# Nanobody edits against a DNA-binding protein from Pseudomonadota

The target was a DNA-binding protein from Pseudomonadota, possibly one domain of it.

Target sequence: MKTVLFEVASLEKVMERTKAALRAGKPDKYAHVSFDSAAHMARIMTPLRWGIVEAMTGAGPLGVRELARRLGRDVSAVHADCAALVTSGVIDRTPEGKYLFPFDHVKVQFDLHARAA

Starting nanobody, numbered sequentially along the chain: QVQLVESGGGLVQAGGSLRLSCAASGSISGALVMGWYRQAPGKERELVAAIMSDGSTIYADSVKGRFTISRDNAKNTVYLQMNSLKPEDTAVYYCNFRVLRPFSPLYRTITYWGKGTPVTVSS

The two are predicted to dock like this:
């Protein structure tokens, strides 16, 4: 089972988590997609794009027409969303021109903290 | 496509030395972490040593003082100098690169593993 963690983390937090994992001495448990803010996550991961990621989770490579069929959506609209997800780094495009989300489990976890006074 | 290629493993007598190398083929923009893990038969893979982009290092307690990790960023290569080898060091040694790829507005972490190089330390 391949799990990805969608999170909100600064580069500093990503560095500190990486050091902590190394000190634990074991390989990383999750792959990570780390947004620099909750607002930026919401901007990239719209409701329709979450629908795409959900349909792609565990599905292997999918062509845009098949993905649109599974979603009941217009092919051009799905293609535009997938292109944006590729550009942002959330999903991949294969050499064959299909779209791939290479995970079969998604965790979404982050904390919001009070601003320093 | 990035592939990691280990070299320098083999058979050595206890007290001897080996130098492992691992080079990345293909294009990477620089690794956040380069490191070595090892796996003995019947055991879980464990960290041996890691070196971060800022030059800081982490060693397993069992190898401190005997092993030295270094990196050459221009060659995308990590080295492990293994001195005063013991039979307990016998394992398959795996190199590991952790690359942080910035995309706006996110970071995606990509981990690459080598295929492993066997090291056998005879008594």
């Amino acid at each position: 089972m391949k799990t990805v963690l969608f999170e909100v983390a600064s580069l500093e937090k990503v560095m500190e988590r990486t050091k902590a994992a190394l000190r634990a001495g074991k390989p990383d448990k999750y792959a990570h997609v780390s947004f620099d803010s909750a607002a930026h996550m919401a901007r990239i991961m719209t409701p329709l794009r979450w629908g795409i990621v959900e349909a792609m989770t565990g599905a292997g490579p999918l062509g845009v027409r098949e993905l649109a069929r599974r979603l009941g959506r217009d092919v051009s609209a799905v293609h535009a969303d997938c292109a944006a997800l590729v550009t942002s780094g959330v999903i991949d495009r294969t050499p064959e021109g299909k779209y791939l989300f290479p995970f079969d489990h998604v965790k979404v976890q982050f904390d919001l903290h009070a601003r320093a006074a | 496509q990035v592939q990691l290629v280990e070299s320098g493993g083999g058979l050595v007598q206890a007290g001897g030395s080996l130098r492992l190398s691992c080079a990345a083929s293909g294009s990477i923009s620089g690794a956040l972490v380069m490191g070595w893990y090892r796996q003995a038969p019947g055991k879980e893979r464990e960290l041996v040593a890691a070196i971060m982009s800022d030059g800081s290092t982490i060693y397993a307690d069992s190898v401190k003082g005997r092993f030295t990790i270094s990196r050459d960023n221009a060659k995308n290569t990590v080295y492990l100098q293994m001195n005063s080898l013991k039979p307990e060091d016998t394992a398959v040694y795996y190199c590991n690169f952790r690359v942080l790829r910035p995309f706006s507005p996110l970071y995606r972490t990509i981990t690459y593993w080598g295929k492993g190089t066997p090291v056998t330390v005879s008594s």

All structures and binding outcomes here were predicted from computed models of the interface, and none was measured.

## CDR3 beside the target's strand and D28 loop

The first mutant, L100Q+Y107R, altered CDR3 of the starting design, which served as the parent until a mutant bettered it. L100 had grazed target L11, while Y107 had rested against target L11 and S34 and formed a backbone hydrogen bond with S34. The mutant was inferior by the score. R107 kept those contacts and added others with target A9, S10 and D36, the last a salt bridge, and Q100 still grazed L11. Polar groups beside this leucine may have cost more than they gained, but neither edit could be blamed individually.

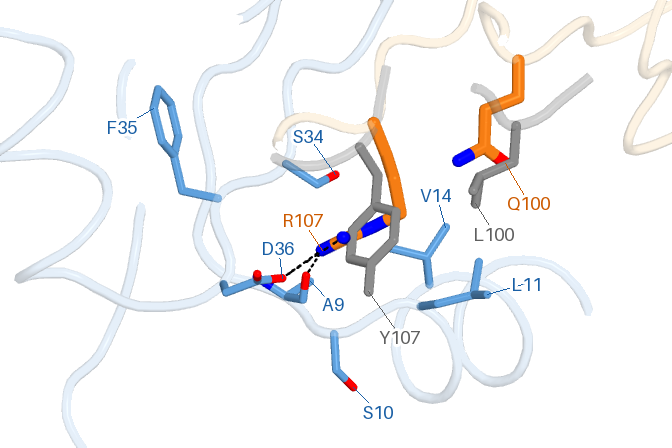
L100Q+Y107R near target A9, L11, S34 and D36, with old side chains in gray, new ones in orange and target residues in blue. Here and below, any dashes link polar atoms that lie close in one sampled model; the discussion ignores those that don't recur across predictions.

T111D replaced a CDR3 threonine that only brushed target D28. The mutant was level with the parent by the score and was not kept. The aspartate had no persistent partner on the target, so little seemed to have been gained or lost.

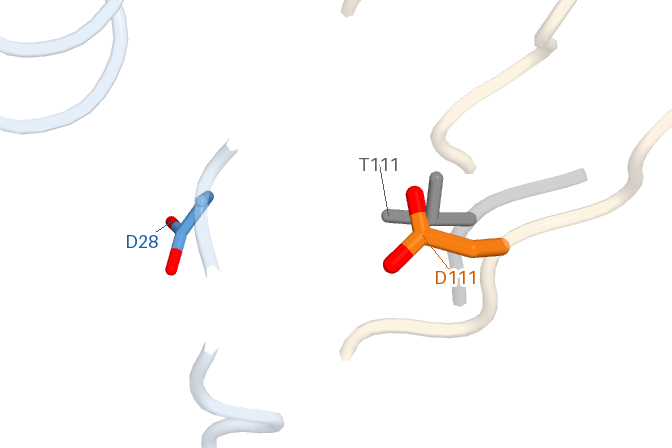
T111D beside target D28.

R98Y exchanged the CDR3 arginine that formed a salt bridge with target D28. This edit was expected to reduce affinity. The tyrosine lay against target T18 and D28 and hydrogen-bonded to H32, while binder L47 lost its backbone bond to target G25. A neutral ring was apparently a poor substitute for a positive charge opposite the aspartate.

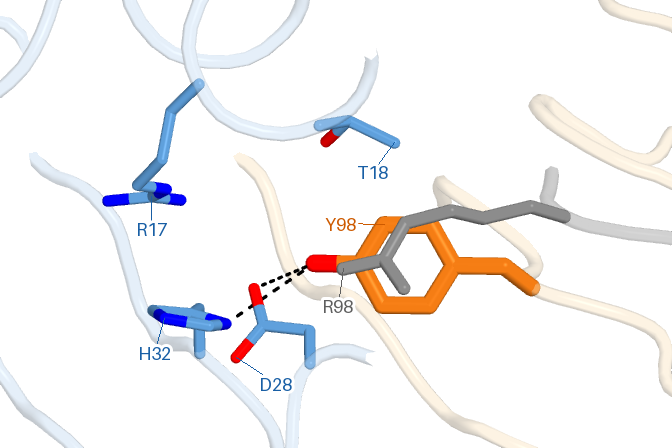
R98Y among target T18, D28 and H32.

Y107P put proline in place of the tyrosine that touched target L11 and paired with the backbone of S34. By the score, the mutant was far inferior. No reliable binding pose emerged, leaving its contacts unknown. Proline lacks an amide hydrogen and restricts the backbone, so it plausibly disrupted pairing with the target strand.

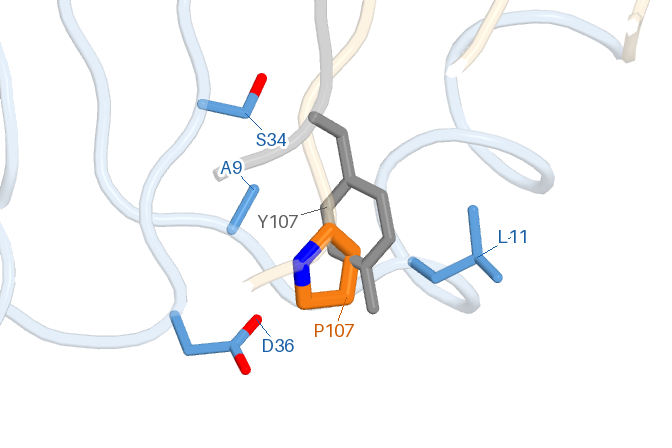
Y107P with target A9, L11, S34 and D36.

R98K+Y107V changed both the arginine paired with target D28 and the tyrosine lying on target L11 and S34. The combination was expected to enhance affinity and became the parent. K98 preserved the salt bridge, and V107 preserved the backbone bond while giving up the ring's packing. Binder R45 also met target P27, and binder L32 left target M15. Valine's preference for extended backbones may have suited the strand pairing, although the two edits were never tested separately.

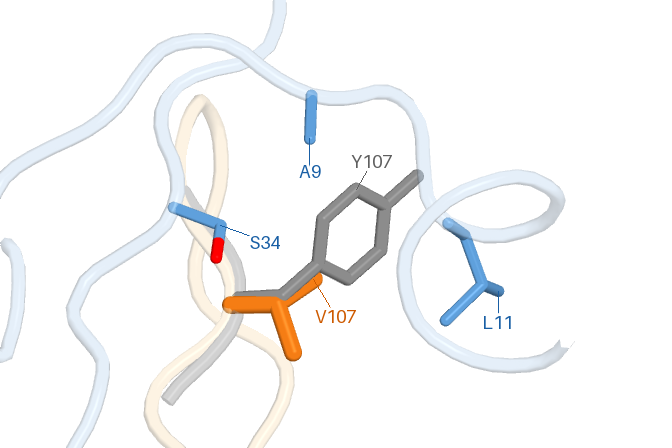
Y107V with target A9, L11 and S34.

## CDR1 and CDR2 against the target helix

In CDR1, L32E replaced a leucine resting on target T18. The score did not distinguish the mutant from the parent, which was retained. The glutamate lay against target M15 instead, while binder M52 lost contact with target L22 and binder D54 lost its salt bridge to K19. Position 32 thus appeared to tolerate a considerable change in chemistry.

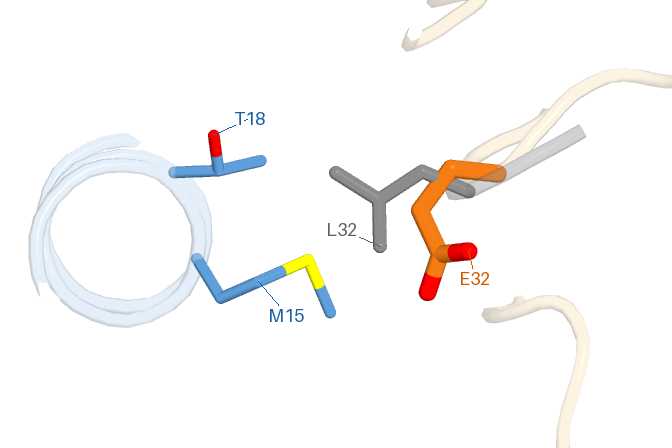
L32E against target M15 and T18.

M52T shortened a CDR2 methionine that lay across K19 and L22 of the same target helix. The mutant proved inferior by the score. Threonine scarcely reached L22 and no longer touched K19, although binder L32 regained target M15. A long nonpolar side chain was probably needed to cover the leucine and the aliphatic stem of the lysine.

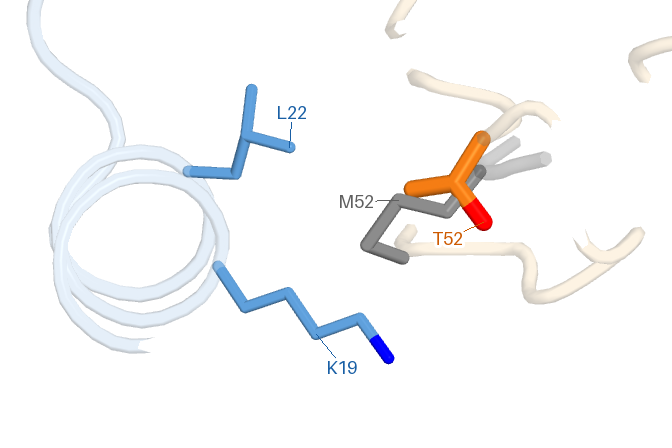
M52T facing target K19 and L22.

## The tip and flanks of CDR3

T111D was tried again, now in the parent carrying R98K+Y107V, where the threonine still only brushed target D28. This mutant was superior by the score and was carried forward. The aspartate sat near D28, a normally unfavorable meeting of like charges, and binder L32 regained target M15. These contacts did not readily explain the gain, and the earlier neutral result suggested that it depended on the surrounding sequence.

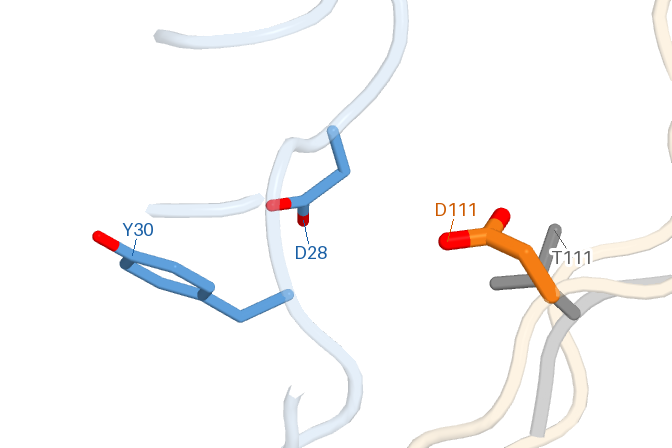
T111D near target D28 and Y30.

P105G removed a proline that leaned on target H40 and I44 and made a backbone hydrogen bond with D36. The edit was expected to enhance affinity, and the mutant became the parent. Glycine kept the D36 bond but lost the packing. Nearby, the backbone of binder S104 gained a hydrogen bond to target H40, binder R108 settled against target G89, and binder L106 left target S88. Release from the proline ring may have let the loop fit the target more comfortably.

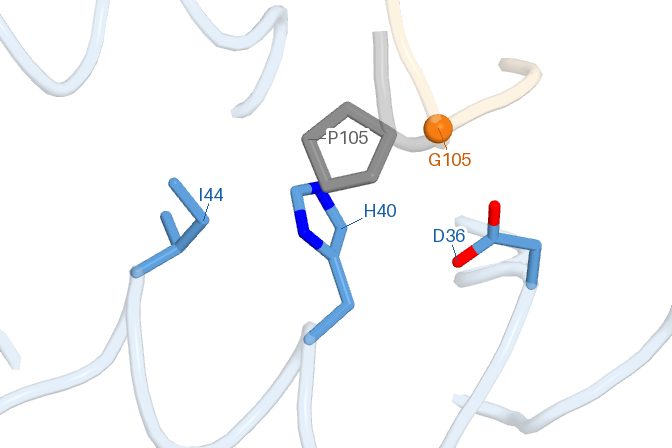
P105G with target D36, H40 and I44.

F103Y added a hydroxyl to the binder phenylalanine that covered target S88 and G89. Predicted affinity was essentially unchanged, and the edit was set aside. Tyrosine covered the same residues, although binder R108 no longer nestled against G89. Either aromatic ring seemed adequate at this end of a target helix.

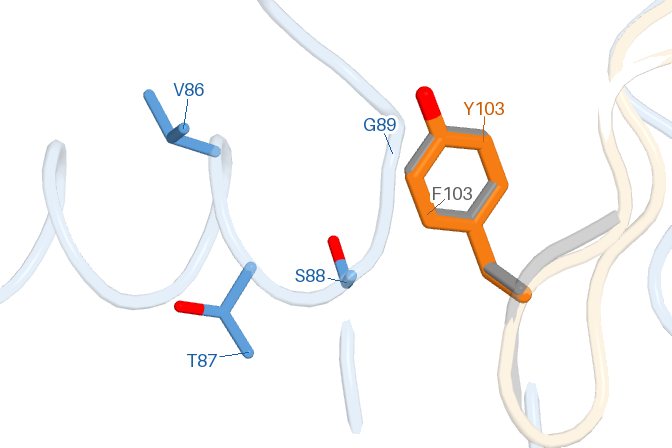
Binder edit F103Y over target V86, T87, S88 and G89.

L100R+F103Y combined that ring change over target S88 and G89 with replacement of binder L100, which in this parent sat firmly against target L11. The pair was expected to reduce affinity. Both new side chains kept their partners and binder R45 touched target P27, but binder V107 lost its packing with L11, as did R108 with G89. Because F103Y alone had been neutral, the charged arginine beside a target leucine was the likelier cause.

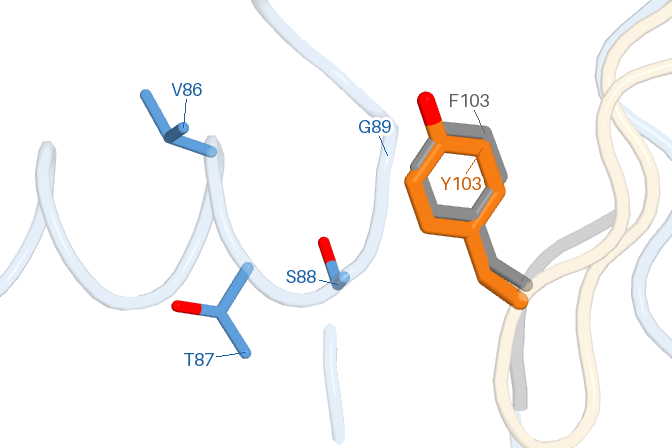
Binder edit F103Y, from the double mutant, with target V86, T87, S88 and G89.

R108W replaced an arginine that formed a salt bridge with target D92, lay against G89 and hydrogen-bonded to the G89 backbone. The resulting mutant was far inferior by the score. Tryptophan spread over target V33, G89, V90 and F103 but made neither polar interaction, and binder L100 and L106 lost contact with target L11 and G89, respectively. Broader nonpolar contact apparently could not compensate for leaving an acid and a backbone carbonyl without their partner.

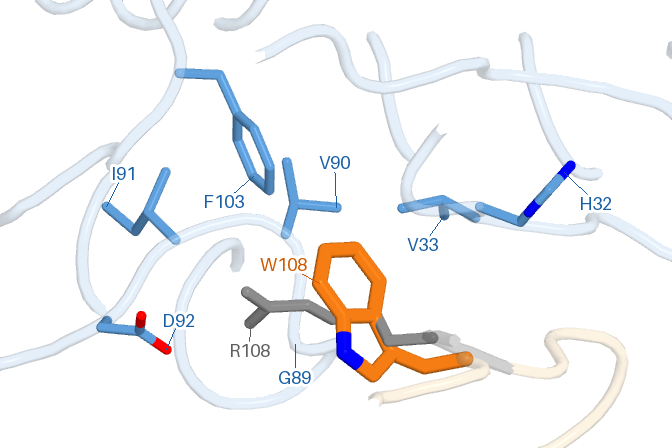
R108W among target V33, G89, V90, D92 and F103.

D111E lengthened the binder aspartate that lay close to target D28. The score showed no clear difference, so aspartate stayed. Glutamate remained near the same negative charge, binder R45 touched target P27, and binder L32, K98 and L100 lost their packing against the target helix. The exact length of the acid seemed to matter little.

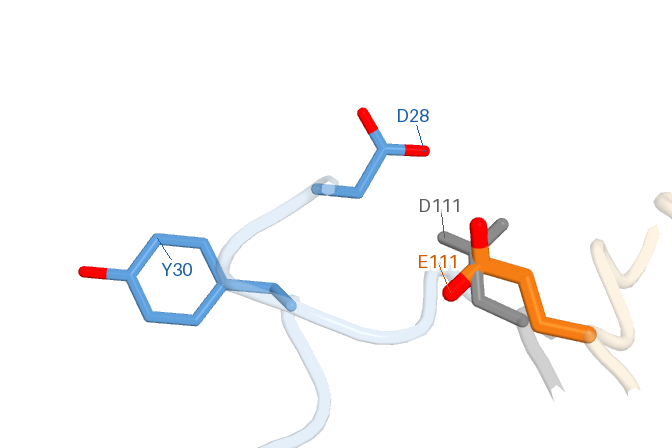
D111E near target D28 and Y30.

L100R was then made alone, again replacing the leucine in contact with target L11. It was expected to reduce affinity. The arginine only skimmed target L11 and M15, and binder R108 lost its packing against target G89. This edit was therefore sufficient for a loss like that of the double mutant, probably because a charged group suited this nonpolar helix face poorly.

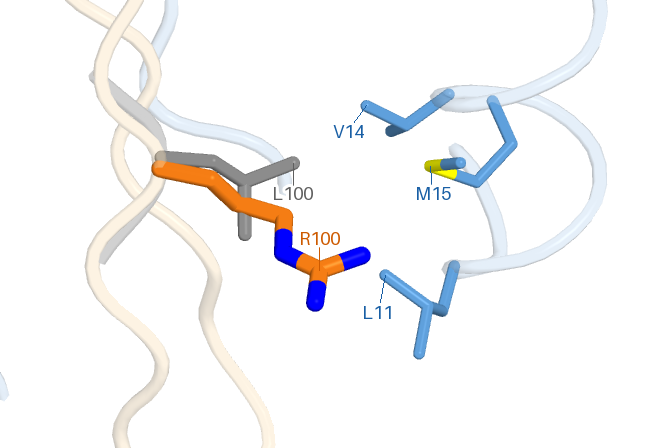
L100R beside target L11, V14 and M15.

L106V trimmed a binder leucine that touched target V33, F35 and G89. The mutant was comparable to the parent by the score and was not adopted. Valine retained only F35, the backbone bond to target H40 passed from binder S104 to G105, and binder R108 lost its packing against G89. A smaller hydrophobic residue appeared sufficient, perhaps because F35 was the main partner.

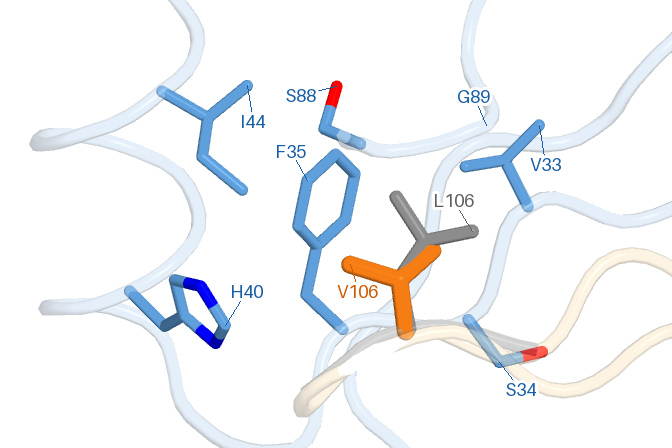
L106V with target V33, F35 and G89.

## The CDR2 face and the middle of CDR3

A50S introduced a hydroxyl at a CDR2 alanine abutting target L22. No appreciable change in affinity was expected, and the parent stood. Serine kept the L22 contact, and binder I58 additionally reached target R23. The two small side chains seemed to fill the space about equally well.

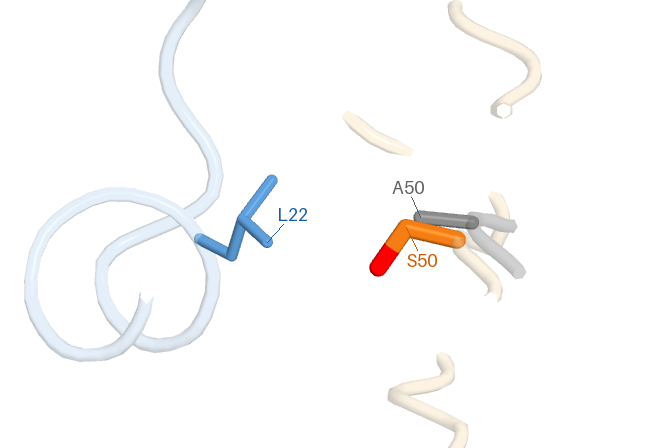
A50S against target L22.

G105R placed a long, charged side chain on the glycine whose backbone bonded to target D36. By the score the mutant matched the parent, and glycine was retained. Arginine kept that bond, lay against target D36 and H40 and formed a salt bridge with D36. However, it also approached the positive charge of target R43, and binder S104 lost its bond to H40, so the effects may have cancelled. The earlier gain here probably owed more to removing proline than to glycine's small size.

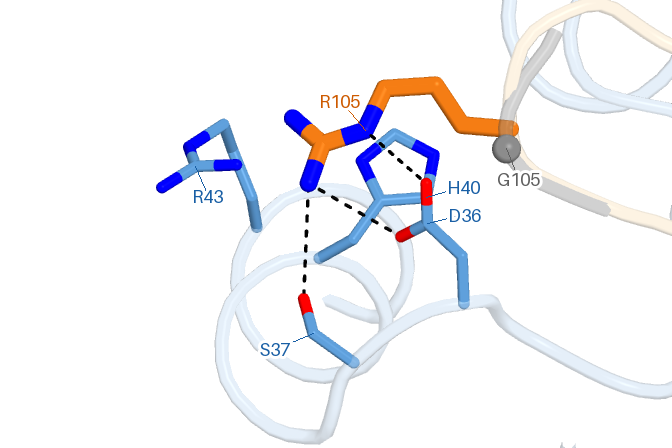
G105R among target D36, H40 and R43.

R101W replaced a CDR3 arginine that made only glancing contact with target D92. Expected affinity stayed about the same, and the edit was dropped. Tryptophan found no lasting partner, while binder L32 gained target T18 and binder V107 lost target L11. Position 101 appeared to contribute little directly.

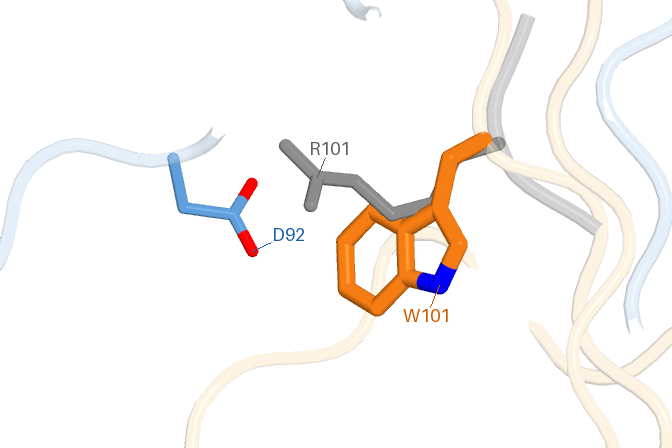
R101W with target D92.

R108K substituted lysine for the arginine that engaged target G89 and D92. The mutant was on a par with the parent by the score and did not replace it. Lysine reproduced the salt bridge, the packing and the hydrogen bond to the G89 backbone, and binder L32 gained target T18. Set beside the tryptophan result, this suggested that the site called for a positively charged hydrogen-bond donor of either kind.

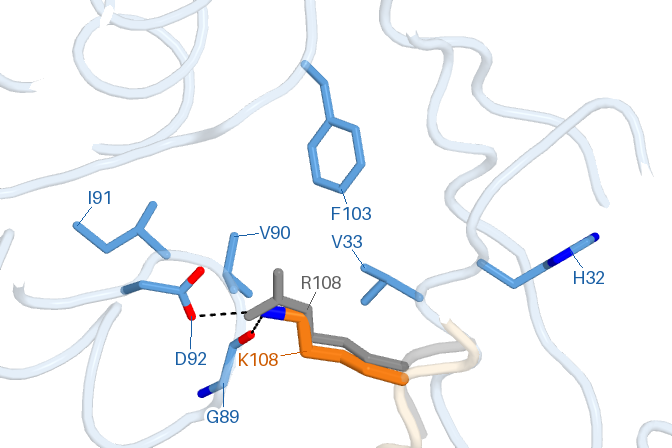
R108K with target G89, D92 and their neighbors.

## The overall interface

The best design carried R98K+P105G+Y107V+T111D, all in CDR3. It was far superior to the starting nanobody by the score, and its interface was predicted with confidence.

Final nanobody sequence: QVQLVESGGGLVQAGGSLRLSCAASGSISGALVMGWYRQAPGKERELVAAIMSDGSTIYADSVKGRFTISRDNAKNTVYLQMNSLKPEDTAVYYCNFKVLRPFSGLVRTIDYWGKGTPVTVSS

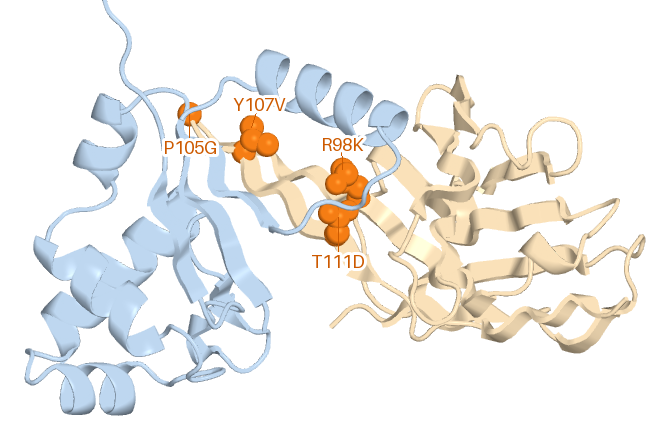
The final complex, with the target in pale blue, the binder in pale orange and side chains that differ from the start as orange spheres.

The predictions favored a CDR3 that paired through its backbone with the target, binder positions 105, 107 and 109 meeting target D36, S34 and H32. Proline was best avoided at 105 and especially at 107. Glycine or arginine served at 105, and valine served at 107, where it was introduced together with K98. Positive side chains were favored at binder 98 and 108, opposite target D28 and D92. Lysine or arginine made each salt bridge, whereas aromatic replacements lowered predicted affinity despite their added packing.

Nonpolar contacts carried much of the remainder. The models favored leucine over arginine at binder 100 against target L11, and methionine over the shorter threonine at 52 across target K19 and L22. They accepted either small residue at binder 50, phenylalanine or tyrosine at 103, and leucine or valine at 106. Binder V33, L47 and I58 on target L22, and binder Y37 and W113 on target P27, persisted from the start but were never varied. Binder positions 32 and 101 tolerated the substitutions tried, while an acid at 111 was favored only once R98K+Y107V was present, for reasons the contacts left unclear.